Mutating a minibinder against a sigma-70 region 2 protein

The target was an RNA polymerase sigma-70 region 2 domain-containing protein from Bacteroidota. Its binding site was a mostly helical surface of aromatic and aliphatic side chains interspersed with charged ones.

Target sequence: MGKANQQYLKAIRTGDDAGLRSIYLDFLPRITSLITRNGGTPDDAQDVFQDALVVLFEKCRDKNFVLSSAFSTLLYGICRNLWGNRLQKRSRSEVTLIDDFKYTDDTDLVETIIVAEKESILWDNFRHLGKDCQQILTLFFGKKSMQEIADLMNLTSAGYAKKRKFHCKATLLEKIKSDPRYREFMS

Starting minibinder, 66 residues: MSEEARELIDKTIDPKLGFMEQRKYLRELIARAGEYSEEVREIIRRLYREHRRMPRDMLKEFFGEP

Predicted starting complex, target first:
């Protein structure tokens, strides 16, 4: 986790004036662009930004909370969500159905945004794997045994399937760690 | 159920398709869910829950979540 991310969170937790000023300087211009391009005013952007910081402040009261995505990604996601709610966007079938799907044991806005970013990084890199690796990892995470994978993919043995799976996992991990969005998380 | 919904459901569960292609068809089902009956919507909800299990497990593996 990057030093900058930790400093932003610390500023939110403690209310440190210099740290909060840095958050405004670093992120408010882009939030203003986001809001004004989508029907808002600069005053709307100020309000949404302040509301987003309150959301983060309340989340930071949870001592189990660990920032596991880039701070900017989380902040922009919260701002986009809050602005959408203020627009009272017209009900759409997708939005209504997604509201039915959103809640699991651990759902909240912050965690939903973090998971969505990690999934985006995951799938963008997964699709660039060779088809054999995509198939092996799909079957493995789909709870197939190594013998079942070997049989389904016509591999010589369960041992060979296990070796291939290990290499495919390592390749995907390397791609994820090299993704700029993942590296930004560490800055 | 409409022929279109059945085709999208069949592609979402087609074991010959890769996960990413199945996910694409599932997203289309979700986007159009308002066009469908409640019975079809329940099928879509079940497919969605099943398709989230694998990403959750993969996120734990590659991002170090407990």
């Amino acid at each position: 986790m990057g030093k900058a991310n930790q400093q932003y969170l610390k500023a939110i937790r403690t209310g440190d004036d210099a740290g909060l000023r840095s958050i405004y300087l670093d992120f408010l211009p882009r939030i203003t662009s986001l809001i004004t391009r989508n029907g808002g005013t600069p005053d709307d952007a100020q309000d949404v930004f302040q509301d987003a910081l309150v959301v983060l402040f309340e989340k930071c009261r949870d001592k189990n909370f660990v920032l596991s995505s880039a701070f900017s990604t989380l902040l922009y996601g919260i701002c986009r969500n809050l602005w959408g709610n203020r627009l009272q966007k017209r009900s759409r079938s997708e939005v209504t159905l997604i509201d039915d799907f959103k809640y699991t044991d651990d759902t909240d806005l912050v965690e939903t945004i973090i998971v969505a970013e990690k999934e985006s990084i995951l799938w963008d890199n997964f699709r660039h794997l060779g088809k054999d690796c995509q198939q092996i990892l799909t079957l493995f995470f789909g709870k197939k045994s190594m013998q079942e994978i070997a049989d389904l993919m016509n591999l010589t043995s369960a041992g060979y399937a296990k070796k291939r799976k290990f290499h495919c996992k390592a390749t995907l991990l390397e791609k994820i760690k090299s993704d700029p969005r993942y590296r930004e998380f560490m800055s | 159920m409409s022929e279109e919904a059945r085709e999208l459901i069949d592609k979402t569960i087609d074991p010959k398709l890769g996960f990413m292609e199945q996910r694409k068809y599932l997203r289309e089902l979700i986007a159009r869910a308002g066009e469908y009956s409640e019975e079809v919507r329940e099928i879509i909800r079940r497919l969605y829950r099943e398709h989230r299990r694998m990403p959750r497990d993969m996120l734990k593996e590659f991002f170090g979540e407990p």

All structures and binding effects here were computed rather than measured, and may be mistaken.

At the start, binder Phe19 and Met20 in helix 2 and Met54 and Met58 in helix 3 gathered around target Trp123. Binder Phe62 and Phe63 lay near target Ile176, while binder Ile30, Ile44 and Tyr48 met target Phe101. Each trial mutated the current lead, the best design so far, and was judged against it.

Trial 1. The predicted effect of Arg56Tyr on binding was a reduction. Binder Arg56, in helix 3, had no stable contact with the target, and the tyrosine variant could not be placed reliably. The contacts did not explain the loss.

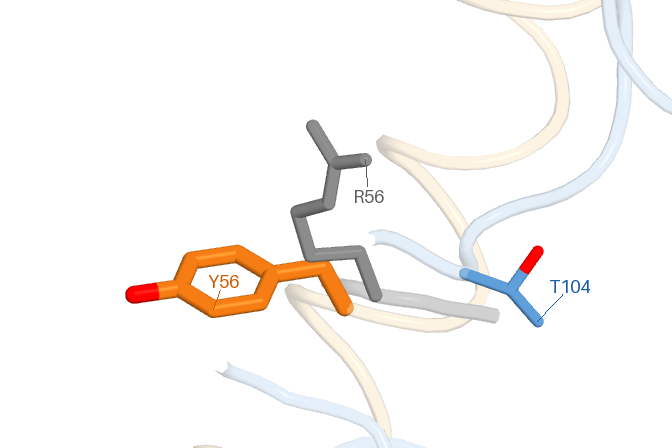
Arg56Tyr near target Thr104, with the old side chain in gray, the new one in orange and the target in blue. Only one of the repeated predictions is pictured each time, with dashes for its possible hydrogen bonds; only those that persist from model to model count as bonds in the text.

Trial 2. For Tyr48Leu+Glu61Phe, the computed verdict was a roughly equivalent binder, and the current lead stayed. In helix 3, binder Tyr48 had rested on target Phe101, while binder Glu61 had touched target Phe141 and formed a salt bridge with Lys169. The tie suggested that this bridge was replaceable, although the variant's position on the target was uncertain.

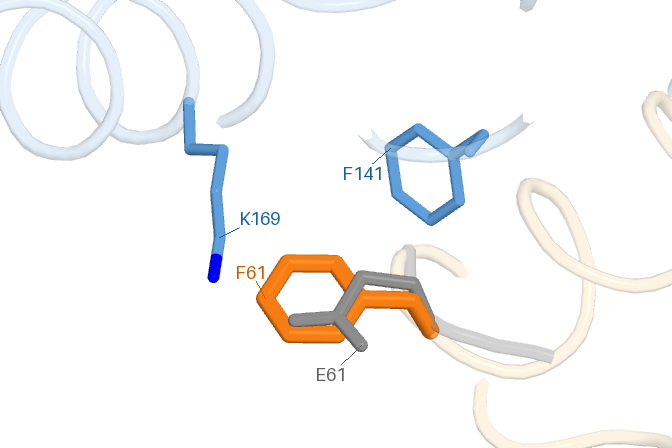
Glu61Phe with target Phe141 and Lys169.

Trial 3. Variant Phe19Arg+Arg23Lys+Glu61Asp had lower predicted affinity than the current lead. Binder Phe19 had lain against target Trp123 and Thr138, and binder Arg23 had grazed that tryptophan. No dependable arrangement emerged. A charge replacing the ring may have hurt, as may a shorter acid reaching for target Lys169, but the effects could not be separated.

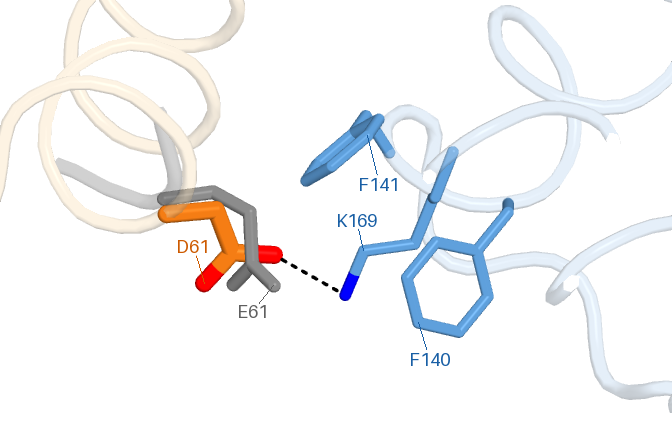
Glu61Asp with target Phe140, Phe141 and Lys169.

Trial 4. The modelled effect of Met20Asp+Gly34Asp+Met58Phe was weaker binding. Both binder methionines had contacted target Trp123 and Phe126, whereas binder Gly34, in helix 2, only brushed target Ser93. The new contacts were unresolved. A carboxylate or a rigid ring could each have disturbed a surface previously fitted by flexible, nonpolar chains.

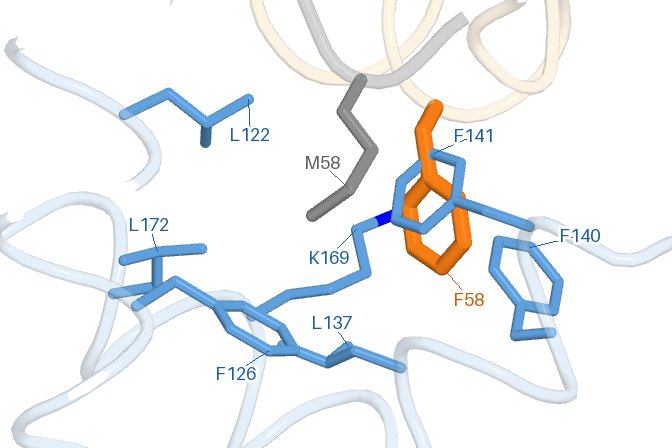
Met58Phe laid onto the earlier design's pose, with target residues including Leu122, Phe126 and Phe141.

Trial 5. For Met58Leu alone, the predicted verdict was an impaired binder. Binder Met58 had nestled among target Leu122, Trp123, Phe126 and Phe141. Leucine is also hydrophobic, but shorter and branched, so methionine's shape and flexibility probably mattered. The variant's geometry was too uncertain to confirm this.

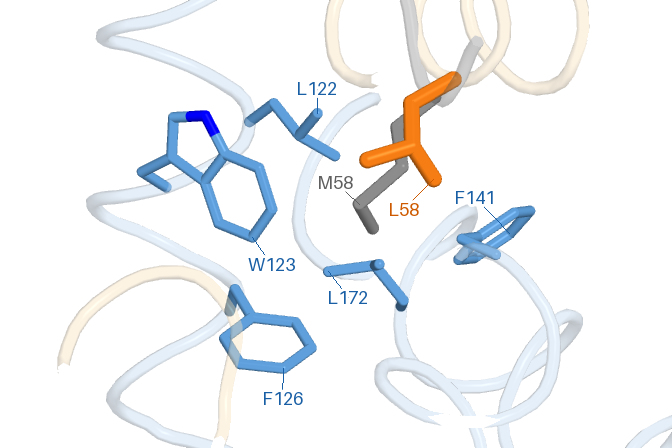
Met58Leu with target Leu122, Trp123, Phe126, Phe141 and Leu172.

Trial 6. Variant Tyr48Phe+Glu61Thr+Phe62Met had lower computed affinity. The ring of binder Phe62 had sat among target Phe141, Lys169, Leu172, Leu173 and Ile176. Losing it was a plausible cause, but the binder also lost a hydroxyl at 48 and a charge at 61, and no trustworthy complex was obtained.

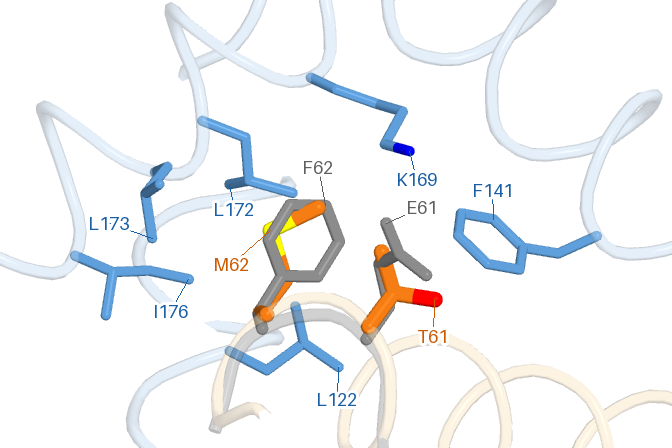
Phe62Met+Glu61Thr with target residues including Phe141, Lys169, Leu172 and Ile176.

Trial 7. The expected effect of Phe19Leu+Met20Arg was a reduction in binding. These helix 2 neighbors had together covered target Trp123, Phe126 and Thr138, and where their replacements sat remained unclear. A smaller side chain beside a new charge probably suited this largely aromatic patch less well. The starting design remained the current lead.

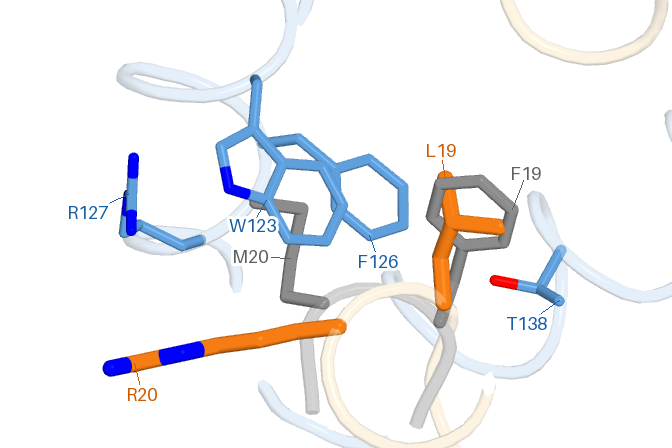
Met20Arg+Phe19Leu with target Trp123, Phe126, Arg127 and Thr138.

Trial 8. For Asp57Ala, the modelled verdict was an improved binder, which became the current lead. Binder Asp57, in helix 3, had formed a salt bridge with target Lys143; alanine instead leaned on target Phe141. Elsewhere, binder Arg45 left target Leu97, and binder Arg23 approached the similarly charged target Arg127. Nonpolar contact and alanine's preference for helices may have outweighed these costs, since exposed salt bridges often contribute little.

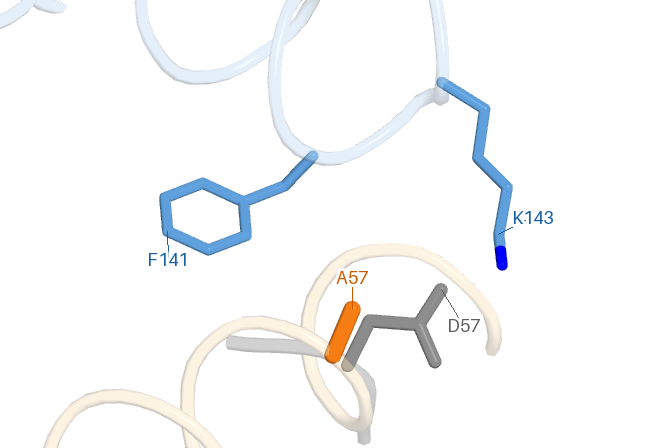
Asp57Ala with target Phe141 and Lys143.

Trial 9. Variant Met20Asp had far lower predicted affinity and was dropped. Binder Met20 had lain against target Trp123 and Phe126, and the aspartate variant found no convincing placement. This single mutation isolated the importance of position 20. A short carboxylate is costly to strip of water and probably could not replace methionine against those rings.

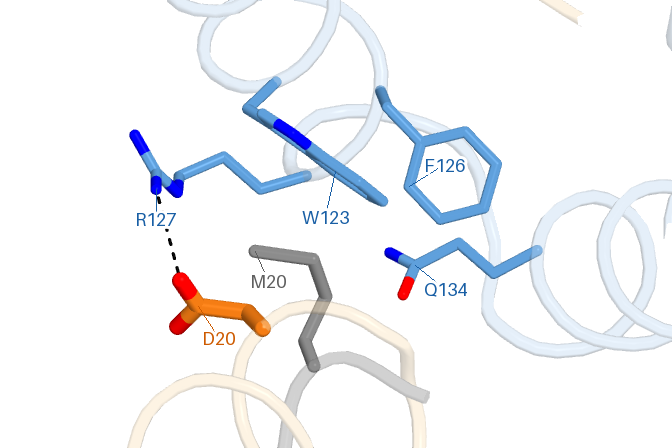
Met20Asp with target Trp123, Phe126, Arg127 and Gln134.

Trial 10. The computed effect of Gly34Lys+Pro55Asn+Glu65Leu on binding was a large improvement, and all three entered the current lead. Binder Lys34 reached target Leu97 and hydrogen-bonded to the Val95 backbone, where glycine had made no lasting contact. In helix 3, binder Pro55 had simply touched target Trp123, whereas asparagine lay against and hydrogen-bonded to both Glu119 and Trp123. In the binder's tail, Leu65 settled against target Lys118, which glutamate had only skimmed. Binder Pro15 also gained contacts with target Gln135 and Leu152, binder Phe19 reached target Phe126, and binder Arg23 no longer crowded target Arg127. Any of the mutations could have contributed.

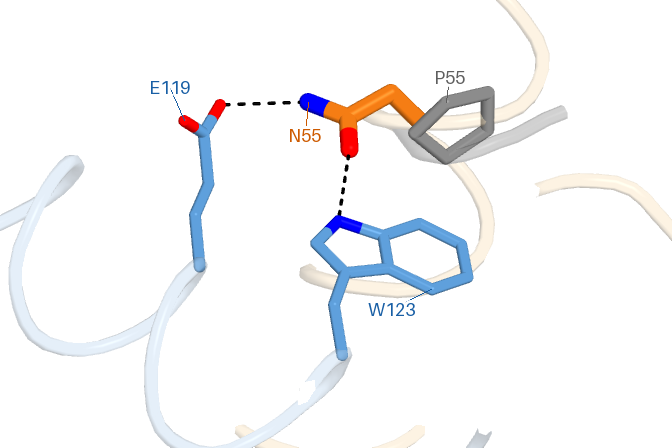
Pro55Asn with target Glu119 and Trp123.

Trial 11. For Asn55Val, the predicted verdict was a weaker binder, so asparagine stayed. Valine still touched target Glu119, but lost the hydrogen bonds and the contact with Trp123. Binder Met54 also left target Thr138, and a new salt bridge from binder Arg52 to target Glu119 did not compensate. This suggested that the amide's hydrogen bonds were useful.

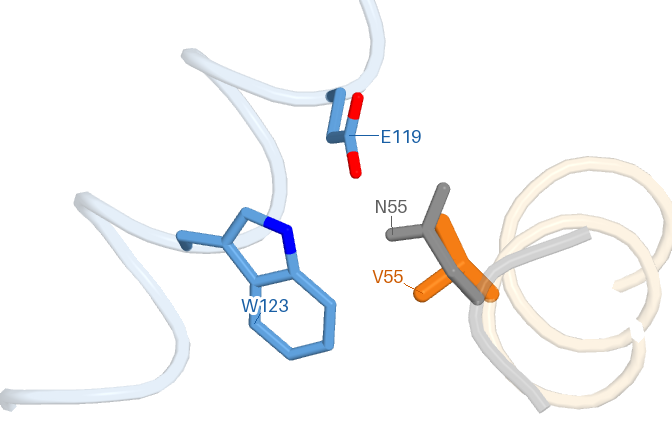
Asn55Val with target Glu119 and Trp123.

Trial 12. Variant Gln22Asn had much lower modelled affinity and was discarded. Both amides, in binder helix 2, scarcely reached target Thr138. Nearby, binder Met20 lost target Arg127 and binder Arg23 lost target Trp123. The shorter side chain may have shifted the helix, but the contacts did not explain so large a drop.

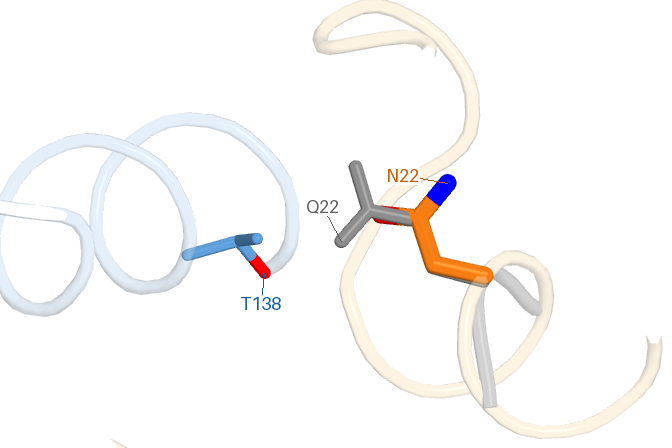
Gln22Asn with target Thr138.

Trial 13. The predicted effect of Lys16Arg+Arg23Leu was reduced binding, and neither was kept. At binder loop position 16, both side chains merely grazed target Gln135. Binder Arg23 had by now come to rest on target Trp123, but leucine made no persistent contact. Binder Met20 also lost target Arg127, while binder Arg52 paired with target Glu119. Lost reach at 23 was a plausible cause, though it was not tested alone.

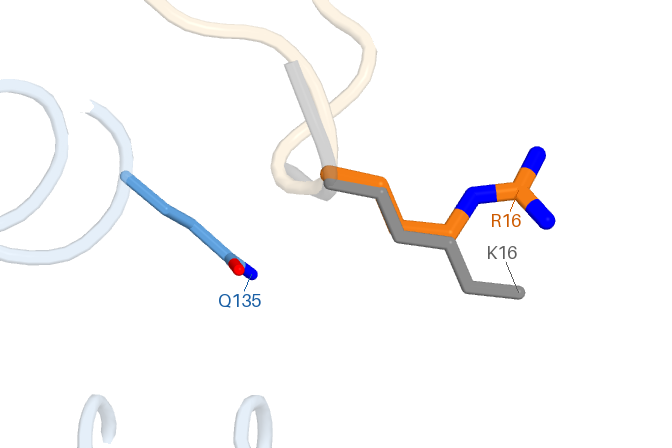
Lys16Arg with target Gln135.

Trial 14. For Phe19Tyr+Arg53Phe, the computed verdict was a severely impaired binder, leaving the current lead unchanged. Binder Tyr19 kept phenylalanine's contacts. In helix 3, binder Phe53 still touched target Lys143 and removed a pairing of like charges, but lost arginine's hydrogen bond to the target Phe141 backbone. Binder Ala57 also left target Phe141, and binder Arg23 left target Trp123. The missing bond, a poorly accommodated hydroxyl at 19, or both might have been responsible.

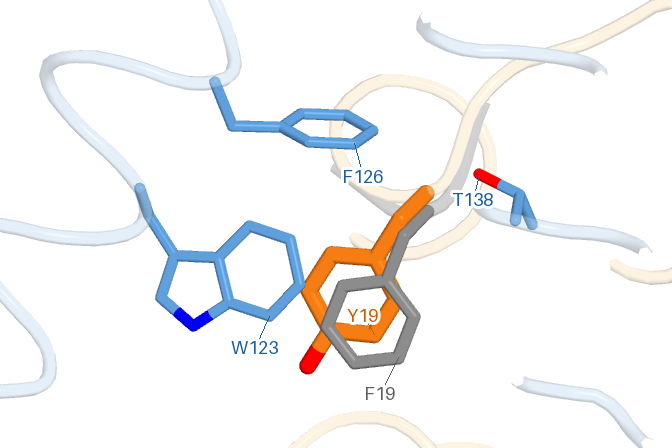
Phe19Tyr with target Trp123, Phe126 and Thr138.

Trial 15. Variant Ala33Ser+Arg45Asn+Glu61Trp had similar predicted affinity and was not adopted. Binder position 33, in helix 2, lost target Leu97, while binder positions 45 and 48 lost target Phe101. Binder Trp61 gave up the salt bridge but lay against target Phe140 as well as Phe141 and Lys169, and binder Phe62 gained target Leu122. Gains in one patch may have offset losses in the other.

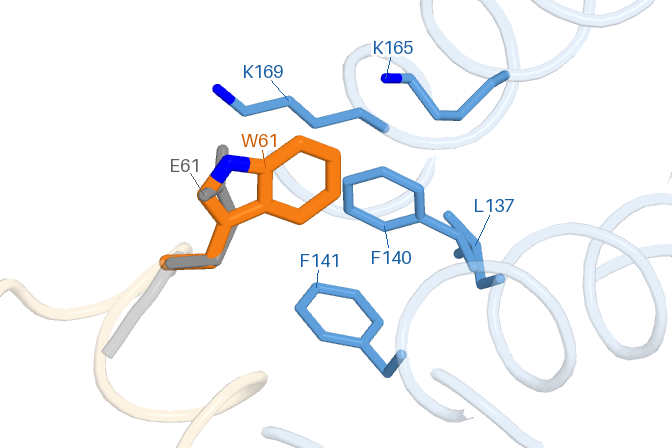
Glu61Trp with target residues including Phe140, Phe141 and Lys169.

Trial 16. The modelled effect of Arg52Lys+Phe63Met on binding was an improvement, and both helix 3 mutations were kept. Binder Lys52 lost arginine's contact with target Tyr103. Binder Met63 retained the ring's contacts with target Lys118, Ile121, Ile176 and Tyr182, and its backbone hydrogen-bonded to Lys118. Contact with target Leu122 passed from binder position 63 to Phe62, and binder Arg41 gained target Leu97. A flexible methionine may have let the helix end settle better, but neither mutation was isolated.

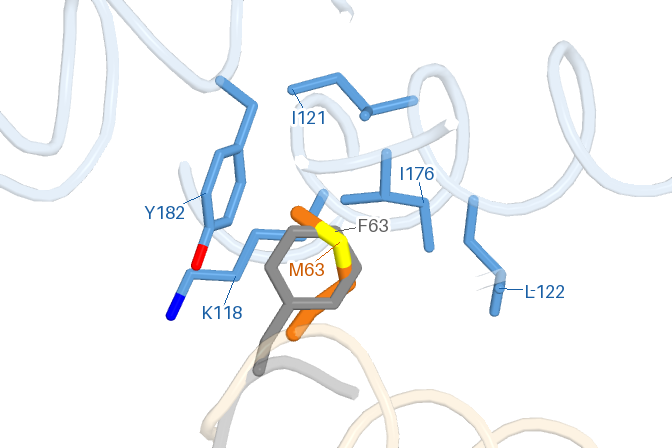
Phe63Met with target Lys118, Ile121, Leu122, Ile176 and Tyr182.

The best design overall carried Gly34Lys+Arg52Lys+Pro55Asn+Asp57Ala+Phe63Met+Glu65Leu. It was predicted to bind far better than the start, with a confidently modelled interface.

Final sequence: MSEEARELIDKTIDPKLGFMEQRKYLRELIARAKEYSEEVREIIRRLYREHKRMNRAMLKEFMGLP

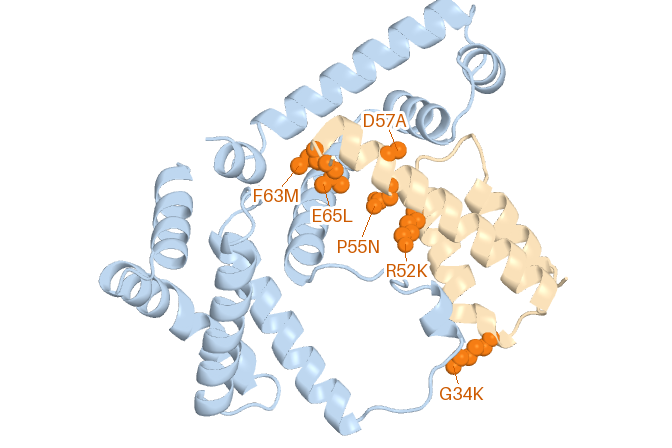
The whole final complex, with the target in pale blue, the binder in pale orange and side chains that differ from the start as orange spheres.

The predictions favored a nonpolar center, with binder Phe19, Met20 and Met58 over target Trp123 and Phe126, and binder Phe62 against target Phe141, Leu172 and Ile176. Single mutations supported the methionines, while evidence for the phenylalanines came from contacts and combined changes. Around this center, the predictions favored a hydrogen-bonding asparagine at binder 55, facing target Glu119 and Trp123, and a small alanine at binder 57, beside target Phe141. A long lysine at binder 34, a flexible methionine at 63 and a nonpolar leucine at 65 were favored only as parts of combinations.

The binder changes to avoid, by these predictions, were aspartate at 20, leucine at 58 and valine at 55, along with Gln22Asn and Arg56Tyr, which hurt even though the original residues made little direct contact. Replacing binder Arg23 or Arg53 also looked risky, on less direct evidence. Binder position 61 appeared more tolerant, as variants with an aromatic ring in place of its salt bridge roughly maintained predicted binding.